Designing a minibinder against the MurR SIS domain

The target was the SIS domain of the HTH-type transcriptional regulator MurR from Shigella flexneri serotype 5b.

Target sequence: IIEVISKAPFIQITGLGGSALVGRDLSFKLMKIGYRVACEADTHVQATVSQALKKGDVQIAISYSGSKKEIVLCAEAARKQGATVIAITSLADSPLRRLAHFTLDTVSGETEWRSSSMSTRTAQNSVTDLLFVGLVQHQ

Starting binder sequence: DQDDINFEIQEELFISVLENGELSLETVVNMTAVLAERAKRKSKFKKEFKKLAKLVLRKYGKELEENGDDEFIAFLKSVIRSQ

Co-folded model of the target and the binder:
């Protein structure tokens, strides 16, 4: 996964609502270490960018459910263009998970050692932080 | 088969970053939770998860103790002791 991202000429990050905020944070971090990144909040702009991707480009799609139509359509477009799709999504089967070349899993809610629920945004931020630190180490 | 590949990729990434030691406790705990859930679903990953539990305690055990993450520490120890 790190190798694929590190070689990408262009990275698109997609996400809606809280996932868009997670994506915006990741995009800034990646830009600081030299990546060419787009992360637009407007779904029409996201779709346009997805259709303009090329082989070698990477789309990082952030959707907990993996079922948001706008995000799935962007991933479909990215696949059509020959770009690599990396999903940050829950363990549940979903259209996004099925479209993705690679998936980084998120888990929210209660665990054996935690009685209170973990938020979706916190789970997503943990994955994007792990990804970012891994990319920094690769450089 | 694709799910197995995704588990291995995420695990490899986490181990690589754990060895170099620059993660928040929140990220350490949350990524351990992801891999724990995957290990529950497929017994073939239980041996690898046991190795991961050992690594987490080795790298972050002191910090987890100081932060009061006693239940998480107990969970990791139980994984290490399991068959």
């Amino acid at each position: 996964i790190i190798e694929v991202i590190s070689k990408a000429p262009f990275i698109q990050i997609t996400g809606l609502g809280g996932s868009a905020l997670v994506g915006r944070d990741l995009s800034f971090k990646l830009m600081k270490i030299g990546y060419r990144v787009a992360c637009e909040a407007d779904t029409h702009v996201q779709a346009t960018v997805s259709q303009a991707l090329k082989k070698g480009d990477v789309q990082i799609a952030i959707s907990y459910s993996g079922s948001k139509k706008e995000i799935v359509l962007c991933a479909e477009a990215a696949r059509k263009q020959g770009a690599t799709v990396i999903a940050i999504t829950s363990l549940a089967d979903s259209p996004l998970r099925r479209l993705a070349h690679f998936t980084l899993d998120t888990v929210s809610g209660e665990t054996e050692w935690r009685s209170s629920s973990m938020s979706t945004r916190t789970a997503q931020n943990s994955v994007t932080d792990l990804l970012f630190v891994g990319l920094v180490q690769h450089q | 088969d694709q799910d197995d590949i995704n588990f291995e990729i995420q695990e490899e990434l986490f181990i690589s970053v754990l060895e170099n030691g620059e993660l928040s406790l929140e990220t350490v705990v949350n990524m351990t939770a992801v891999l724990a859930e995957r290990a529950k679903r497929k017994s073939k990953f239980k041996k690898e998860f046991k190795k991961l539990a050992k690594l987490v305690l080795r790298k972050y055990g002191k910090e987890l103790e100081e932060n009061g993450d006693d239940e998480f520490i107990a969970f990791l120890k139980s994984v290490i002791r399991s068959q």

Every structure and binding effect described here was inferred by computation, not observed in an experiment.

1. The first candidate swapped the binder's Gln10 to Glu, Thr27 to Ala and Glu37 to Phe. On the target, Gln10 had lain against Leu104 and hydrogen-bonded to the Asp105 backbone, Thr27 had touched Ser126, and Glu37 had touched Leu91. The model said these swaps weakened the interface, so the starting binder remained the working design. The contacts survived and Phe37 also reached the target's Val107, but Glu10 put a negative charge beside Asp105, a likely source of repulsion.

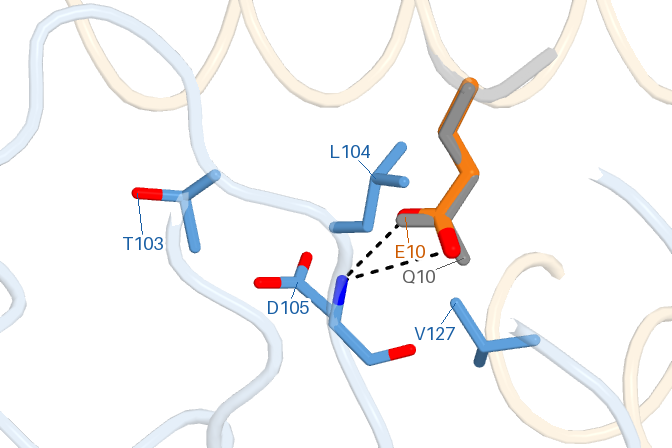
Gln10 to Glu near the target's Leu104 and Asp105, with the old side chain gray, the new one orange and target residues blue. The close-ups each come from a single predicted structure, whose polar contacts are dashed; some don't hold up in repeat predictions, and the text doesn't count them.

2. Next came Gln2 to Arg, Ile5 to Arg and Arg38 to His. Gln2 had bonded to the target's His101 backbone, Ile5 had no steady partner, and Arg38 had formed a salt bridge with the target's Asp105 near its Arg97. Following these swaps, predicted binding was enhanced, and this became the working design. Arg2 bonded to the target's Arg98 backbone, Arg5 brushed His101, and His38 hydrogen-bonded to Asp105. Removing a positive charge near Arg97 may have helped, though no swap was tested alone.

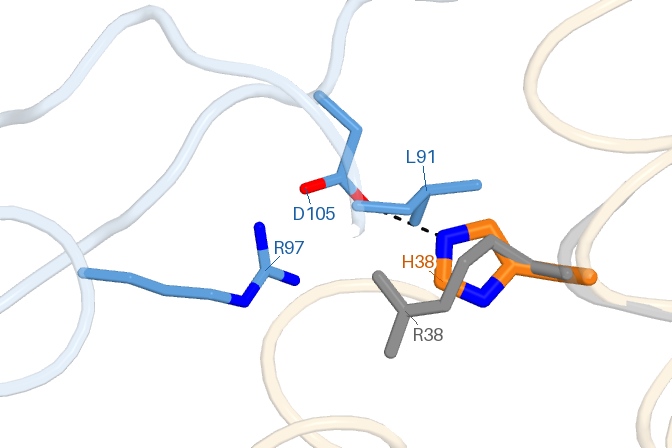
Arg38 to His among the target's Leu91, Arg97 and Asp105.

3. This candidate carried Leu23 to Phe, Ala33 to Ser and Glu71 to Ser. Leu23 had rested on the target's Leu130 and Val133, the other two on its Trp113. It was expected to engage far less tightly than the working design. All three kept their partners, but the binder's Val17 lost Leu130 and its Val29 lost Trp113, suggesting disturbed packing nearby.

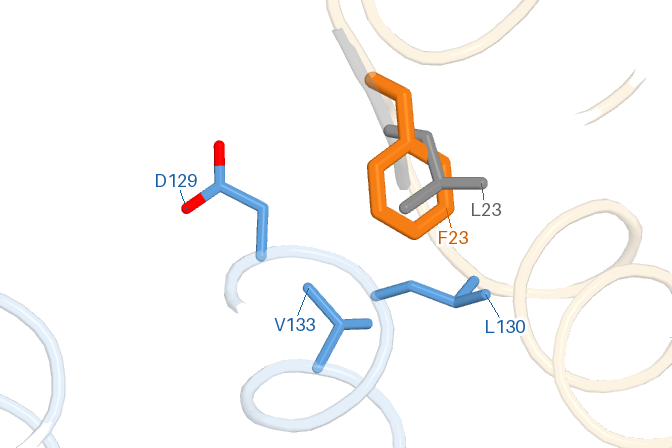
Leu23 to Phe beside the target's Leu130 and Val133.

4. Here the swaps were Leu13 to Trp, Met31 to Gln and Phe75 to Leu. On the target, Leu13 had nestled among Ile2, Leu130 and Leu131, Met31 had covered Ser126, Val127 and Leu130, and Phe75 had met Glu112 and Trp113. The model indicated a much weaker interface. Trp13 reached more residues, but Gln31 lost Val127 and Leu75 lost Glu112. A bulky ring and a polar amide probably fitted this greasy patch poorly.

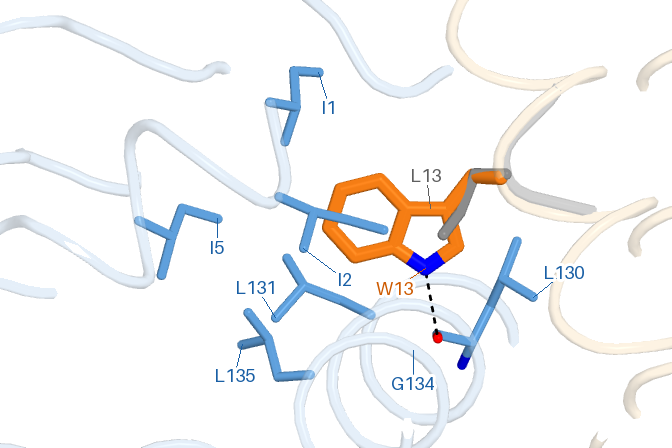
Leu13 to Trp among the target's Ile1, Ile2, Leu130, Leu131 and Gly134.

5. We turned to the binder's fourth helix with Glu71 to Leu, Phe72 to Tyr and Phe75 to Leu, all positions that had touched the target's Trp113. Afterward, computed binding was reduced. Tyr72 and Leu75 still met the tryptophan, while Leu71 only grazed the target's Glu112. The original phenylalanines may have cradled the indole ring better.

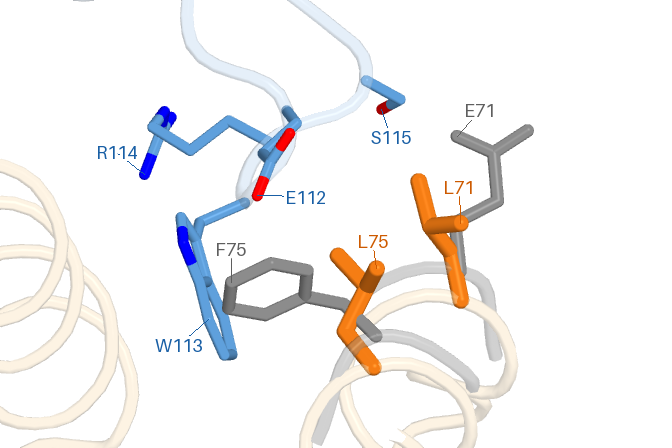
Phe75 to Leu and Glu71 to Leu near the target's Glu112 and Trp113.

6. Then came Leu13 to Thr, Ser16 to Thr and Phe72 to Val. Leu13 had occupied the target's hydrophobic patch, Ser16 had skimmed its Gln137, and Phe72 had leaned on its Trp113. This binder was predicted to hold less tightly than the working design. Thr13 no longer reached the target's Leu131, and the binder's Glu71 came away from Trp113. Smaller side chains probably left both sites underfilled.

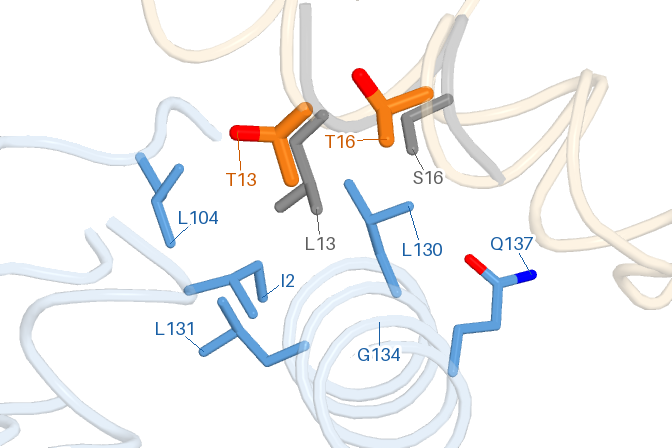
Leu13 to Thr and Ser16 to Thr with the target's Ile2, Leu130, Leu131 and Gln137.

7. On the second helix we had Val34 to Asn, Glu37 to Phe and Arg41 to Trp. Val34 had sat against the target's Asp105, Thr106 and Val107, the other two against its Leu91. In the model, the interface weakened. Asn34 made backbone hydrogen bonds and Phe37 added the target's Val107, but Trp41 found no steady partner and the binder's His38 left Leu91. The new bonds apparently did not repay the lost packing.

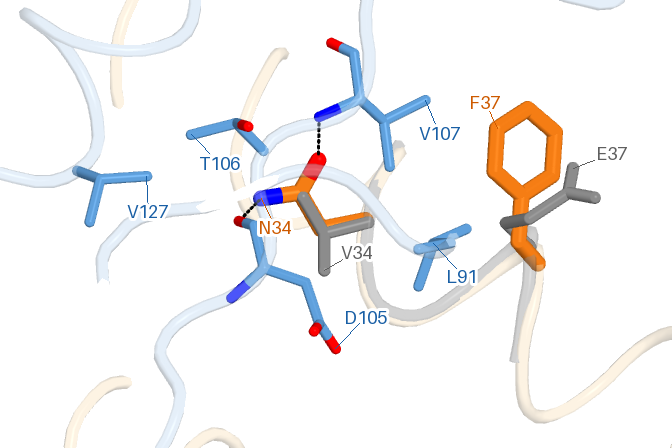
Val34 to Asn and Glu37 to Phe near the target's Leu91, Asp105, Thr106 and Val107.

8. This candidate combined Leu13 to Val, Asn20 to Tyr and Met31 to Asn. Leu13 and Met31 had shared the target's Leu130, while Asn20 had only brushed its Gln137. Predicted binding fell sharply. Tyr20 stayed peripheral, Val13 lost the target's Leu131, and Asn31 lost Val127 while bonding to the Ser126 backbone. Shortening two central hydrophobic side chains was the likely cost.

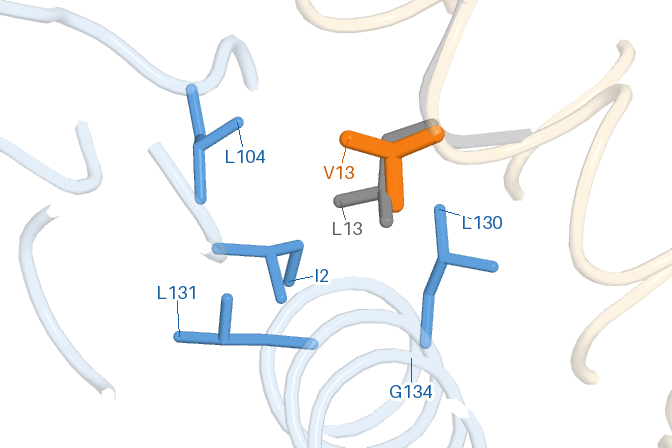
Leu13 to Val among the target's Ile2, Leu130 and Leu131.

9. Next were Ile9 to Pro, His38 to Phe and Arg41 to Lys. Ile9 had touched the target's Ile1 and Phe102, and the other two its Leu91, with His38 also bonding to Asp105. The expected grip was far looser than the working design's. Pro9 lost Phe102, Phe38 could not hydrogen-bond, Lys41 scarcely reached Leu91, and the binder's Asp3 lost its salt bridge to the target's Arg97. Proline may also have distorted the first helix.

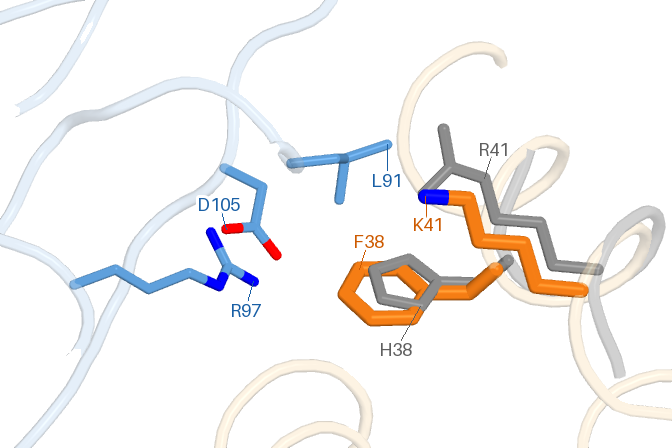
His38 to Phe and Arg41 to Lys near the target's Leu91, Arg97 and Asp105.

10. We moved on to Arg5 to Asn, Gln10 to Arg and Phe75 to Asn. Arg5 had grazed the target's His101, Gln10 had bonded to its Asp105 backbone, and Phe75 had lain on its Glu112 and Trp113. The model rated this interface much weaker. It could not place the binder reliably, so there were no trustworthy contacts to explain the result.

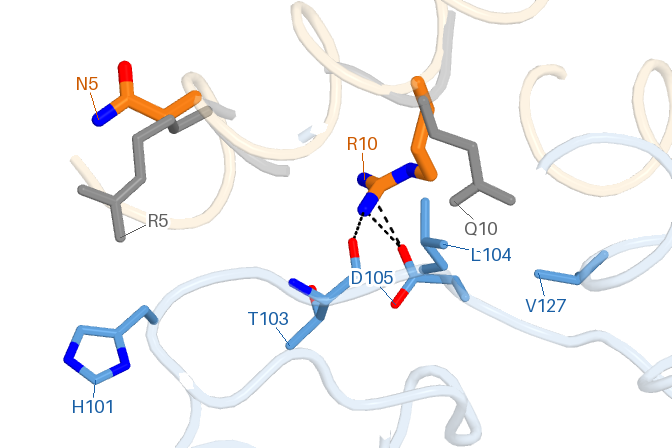
Gln10 to Arg and Arg5 to Asn with the target's His101, Leu104 and Asp105.

11. Another candidate brought Gln10 to Met, Phe72 to Val and Phe75 to Val, replacing the amide that bonded to the target's Asp105 backbone and both rings on its Trp113. Following these swaps, modelled binding was reduced. Met10 kept the packing but lost the hydrogen bond. The binder's Thr32, Ala36 and Phe49 joined the valines around Trp113, apparently without making up for the losses.

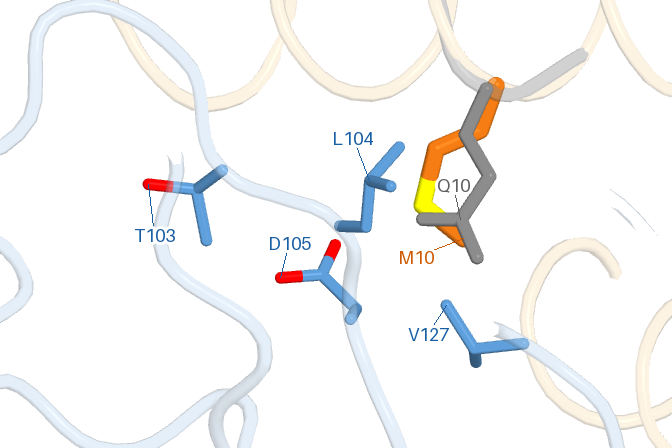
Gln10 to Met beside the target's Leu104 and Asp105.

12. Here we had Glu22 to Leu, Asn30 to Ile and Met31 to Tyr. On the target, Glu22 had skimmed Val133, Asn30 had touched Met118 and hydrogen-bonded to Ser126, and Met31 had spanned Ser126, Val127 and Leu130. This binder was predicted to engage far less tightly than the working design. Leu22 settled onto Val133, but Ile30 lost the hydrogen bond and Tyr31 lost Ser126. That serine seemed to need a polar partner.

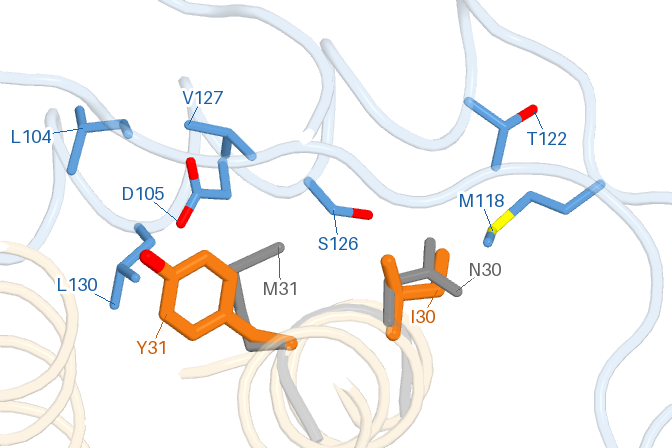
Asn30 to Ile and Met31 to Tyr near the target's Met118, Ser126, Val127 and Leu130.

13. Then came Val17 to Tyr, Glu22 to Trp and Phe72 to Ile. Val17 had rested on the target's Leu130 and Val133, Glu22 at the edge of Val133, and Phe72 on Trp113. The model said the interface weakened greatly. Tyr17 added the target's Gly134 and Trp22 its Gln137, yet the binder's Leu13 lost Leu131 and its Phe14 lost Leu130. The large rings may have propped the first helix away.

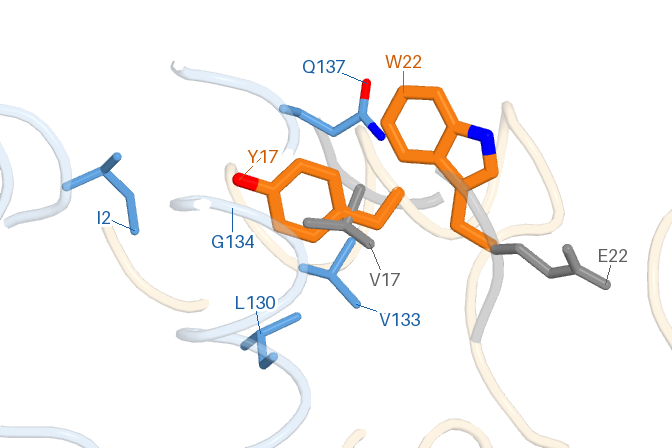
Val17 to Tyr and Glu22 to Trp against the target's Leu130, Val133, Gly134 and Gln137.

14. This candidate bore Arg2 to Trp, Ile9 to Thr and Val29 to Thr. On the target, Arg2 had bonded to the Arg98 backbone, Ile9 had touched Ile1 and Phe102, and Val29 had touched Trp113. Computed binding declined. Trp2 lay against Arg97 without a hydrogen bond, Thr9 lost Phe102, and Thr29 traded Trp113 for a bond to Arg114. Giving up two contacts with aromatic rings plausibly contributed.

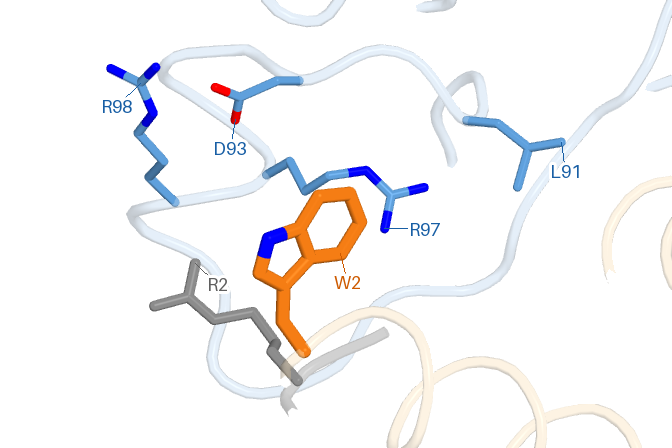
Arg2 to Trp near the target's Arg97 and Arg98.

15. Next we had Ser16 to Asp, Thr27 to Ser and His38 to Gln. Ser16 had brushed the target's Gln137, Thr27 had touched its Ser126, and His38 had met its Leu91 and Asp105. The expected hold was much looser than the working design's. Asp16 bonded to Gln137 and Gln38 to Asp105, but packing against Leu91 and Ser126 thinned. These modest shifts did not readily explain so large a drop.

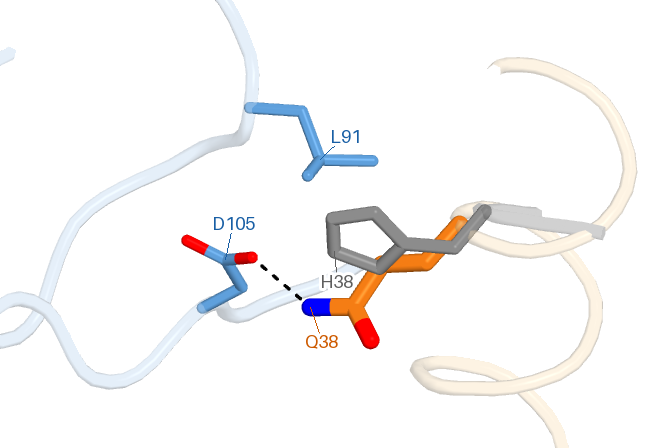
His38 to Gln beside the target's Leu91 and Asp105.

16. The second helix then took Thr27 to Met, Val29 to Phe and Asn30 to Phe. Thr27 and Asn30 had met the target's Ser126, and Val29 its Trp113. The model indicated a far weaker interface. Phe30 spread widely without the hydrogen bond, Met27 moved to the target's Asp129 and Leu130, and Phe29 hardly reached Trp113. The binder's Leu13, Val17 and Leu23 each lost a partner, suggesting that the bulk wedged the surfaces apart.

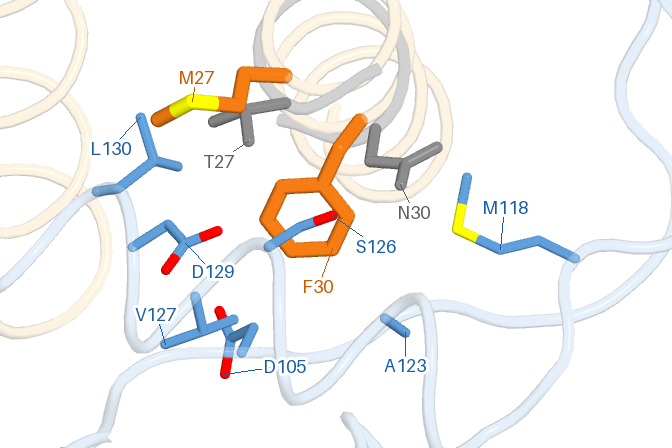
Asn30 to Phe and Thr27 to Met near the target's Met118, Ser126, Asp129 and Leu130.

17. This candidate combined Gly21 to Gln, Glu26 to Asn and Val34 to Tyr. On the target, Gln137 had bonded to the Gly21 backbone, Thr122 had met Glu26, and Asp105, Thr106 and Val107 had bordered Val34. Predicted binding dropped steeply. Gln21 lost the backbone bond, Asn26 left Thr122, and Tyr34 bonded to Asp105 while the binder's His38 no longer did. Tyrosine probably crowded this site, and the loop may have needed glycine's flexibility.

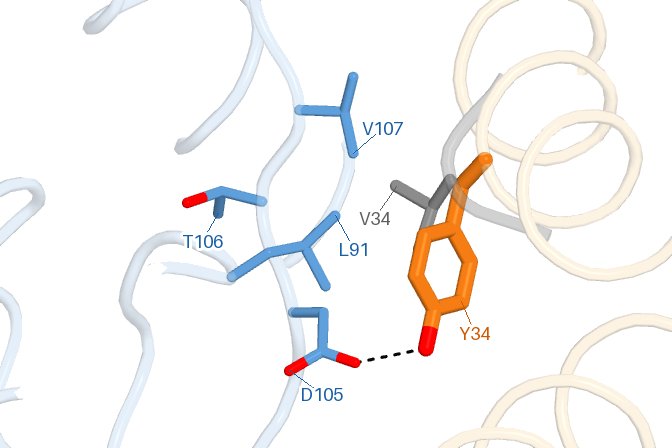
Val34 to Tyr beside the target's Asp105, Thr106 and Val107.

18. We then had Leu13 to Phe, Asn30 to Ile and Phe75 to Val. The old residues had served the target's Leu130 patch, Ser126 and Trp113, respectively. This binder was expected to engage far less tightly than the working design. Phe13 added the target's Leu104 and Ile30 its Thr122 and Ala123, but the Ser126 hydrogen bond vanished and Val75 lost Glu112. Again, fit seemed to matter more than reach.

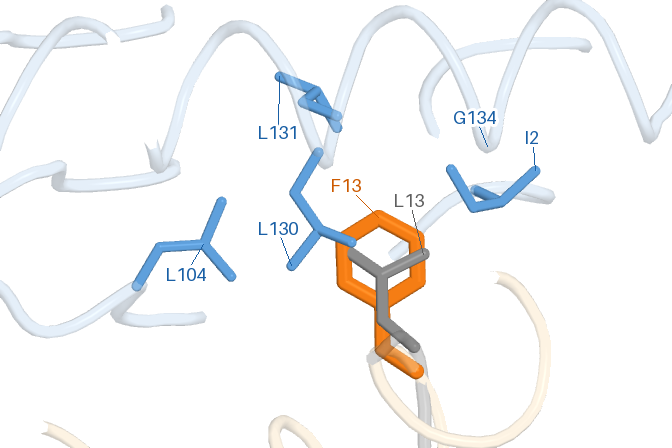
Leu13 to Phe among the target's Ile2, Leu104, Leu130 and Leu131.

19. This candidate carried Thr27 to Ala, Ala36 to Val and Val79 to Ala. Thr27 had touched the target's Ser126, and the others had no steady partner. The model said the interface strengthened, and this became the working design. Ala27 kept Ser126, Val36 grazed the target's Glu112 and Trp113, and Ala79 made no steady contact. The binder's Asn6 gained contacts with the target's Phe102 and Thr103, and its Phe7 met Leu91 as His38 left it. The binder may have seated better, but no single swap could be credited, and Ala27 had also appeared in the weaker first candidate.

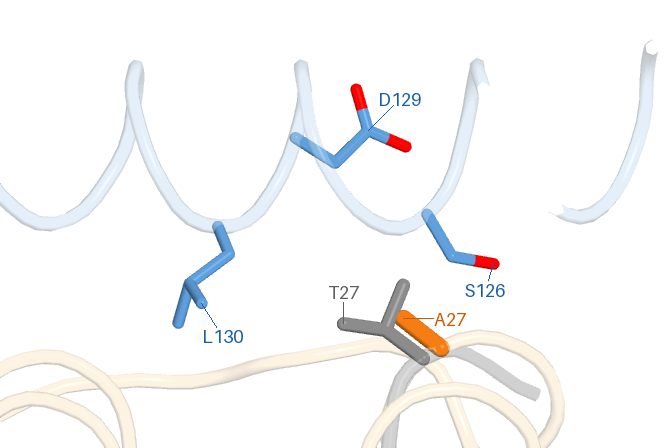
Thr27 to Ala near the target's Ser126, Asp129 and Leu130.

Candidate 19 was the best overall, with a confidently modelled interface and far better predicted binding than the start. It carried Gln2 to Arg, Ile5 to Arg, Thr27 to Ala, Ala36 to Val, Arg38 to His and Val79 to Ala.

Final binder sequence: DRDDRNFEIQEELFISVLENGELSLEAVVNMTAVLVEHAKRKSKFKKEFKKLAKLVLRKYGKELEENGDDEFIAFLKSAIRSQ

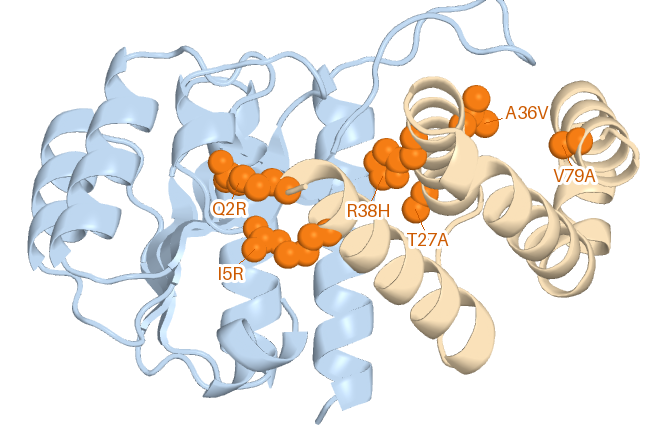
The final complex, with the target pale blue, the binder pale orange and side chains that differ from the start as orange spheres.

So what did this target want? Swaps always came in threes, which left each position's role an inference. The predictions favored snug hydrophobic cover of the target's Leu130 and its neighbors by the binder's Leu13, Phe14, Val17, Leu23 and Met31. They also favored Ile9 on the target's Phe102, a compact Val34 against its Val107, and Phe72 and Phe75 on its Trp113.

Around that core, the favored designs had specific polar partners: the binder's Asn6, Gln10 and His38 for the target's Thr103 and Asp105, Asn30 for its Ser126, and Arg2, Asp3 and Arg5 for its stretch from Arg97 to His101. The predictions argued against like charges near the target's Asp105 or Arg97, resizing Leu13, shrinking the rings on Trp113, and forcing large aromatics into binder positions 17, 30, 31 or 34.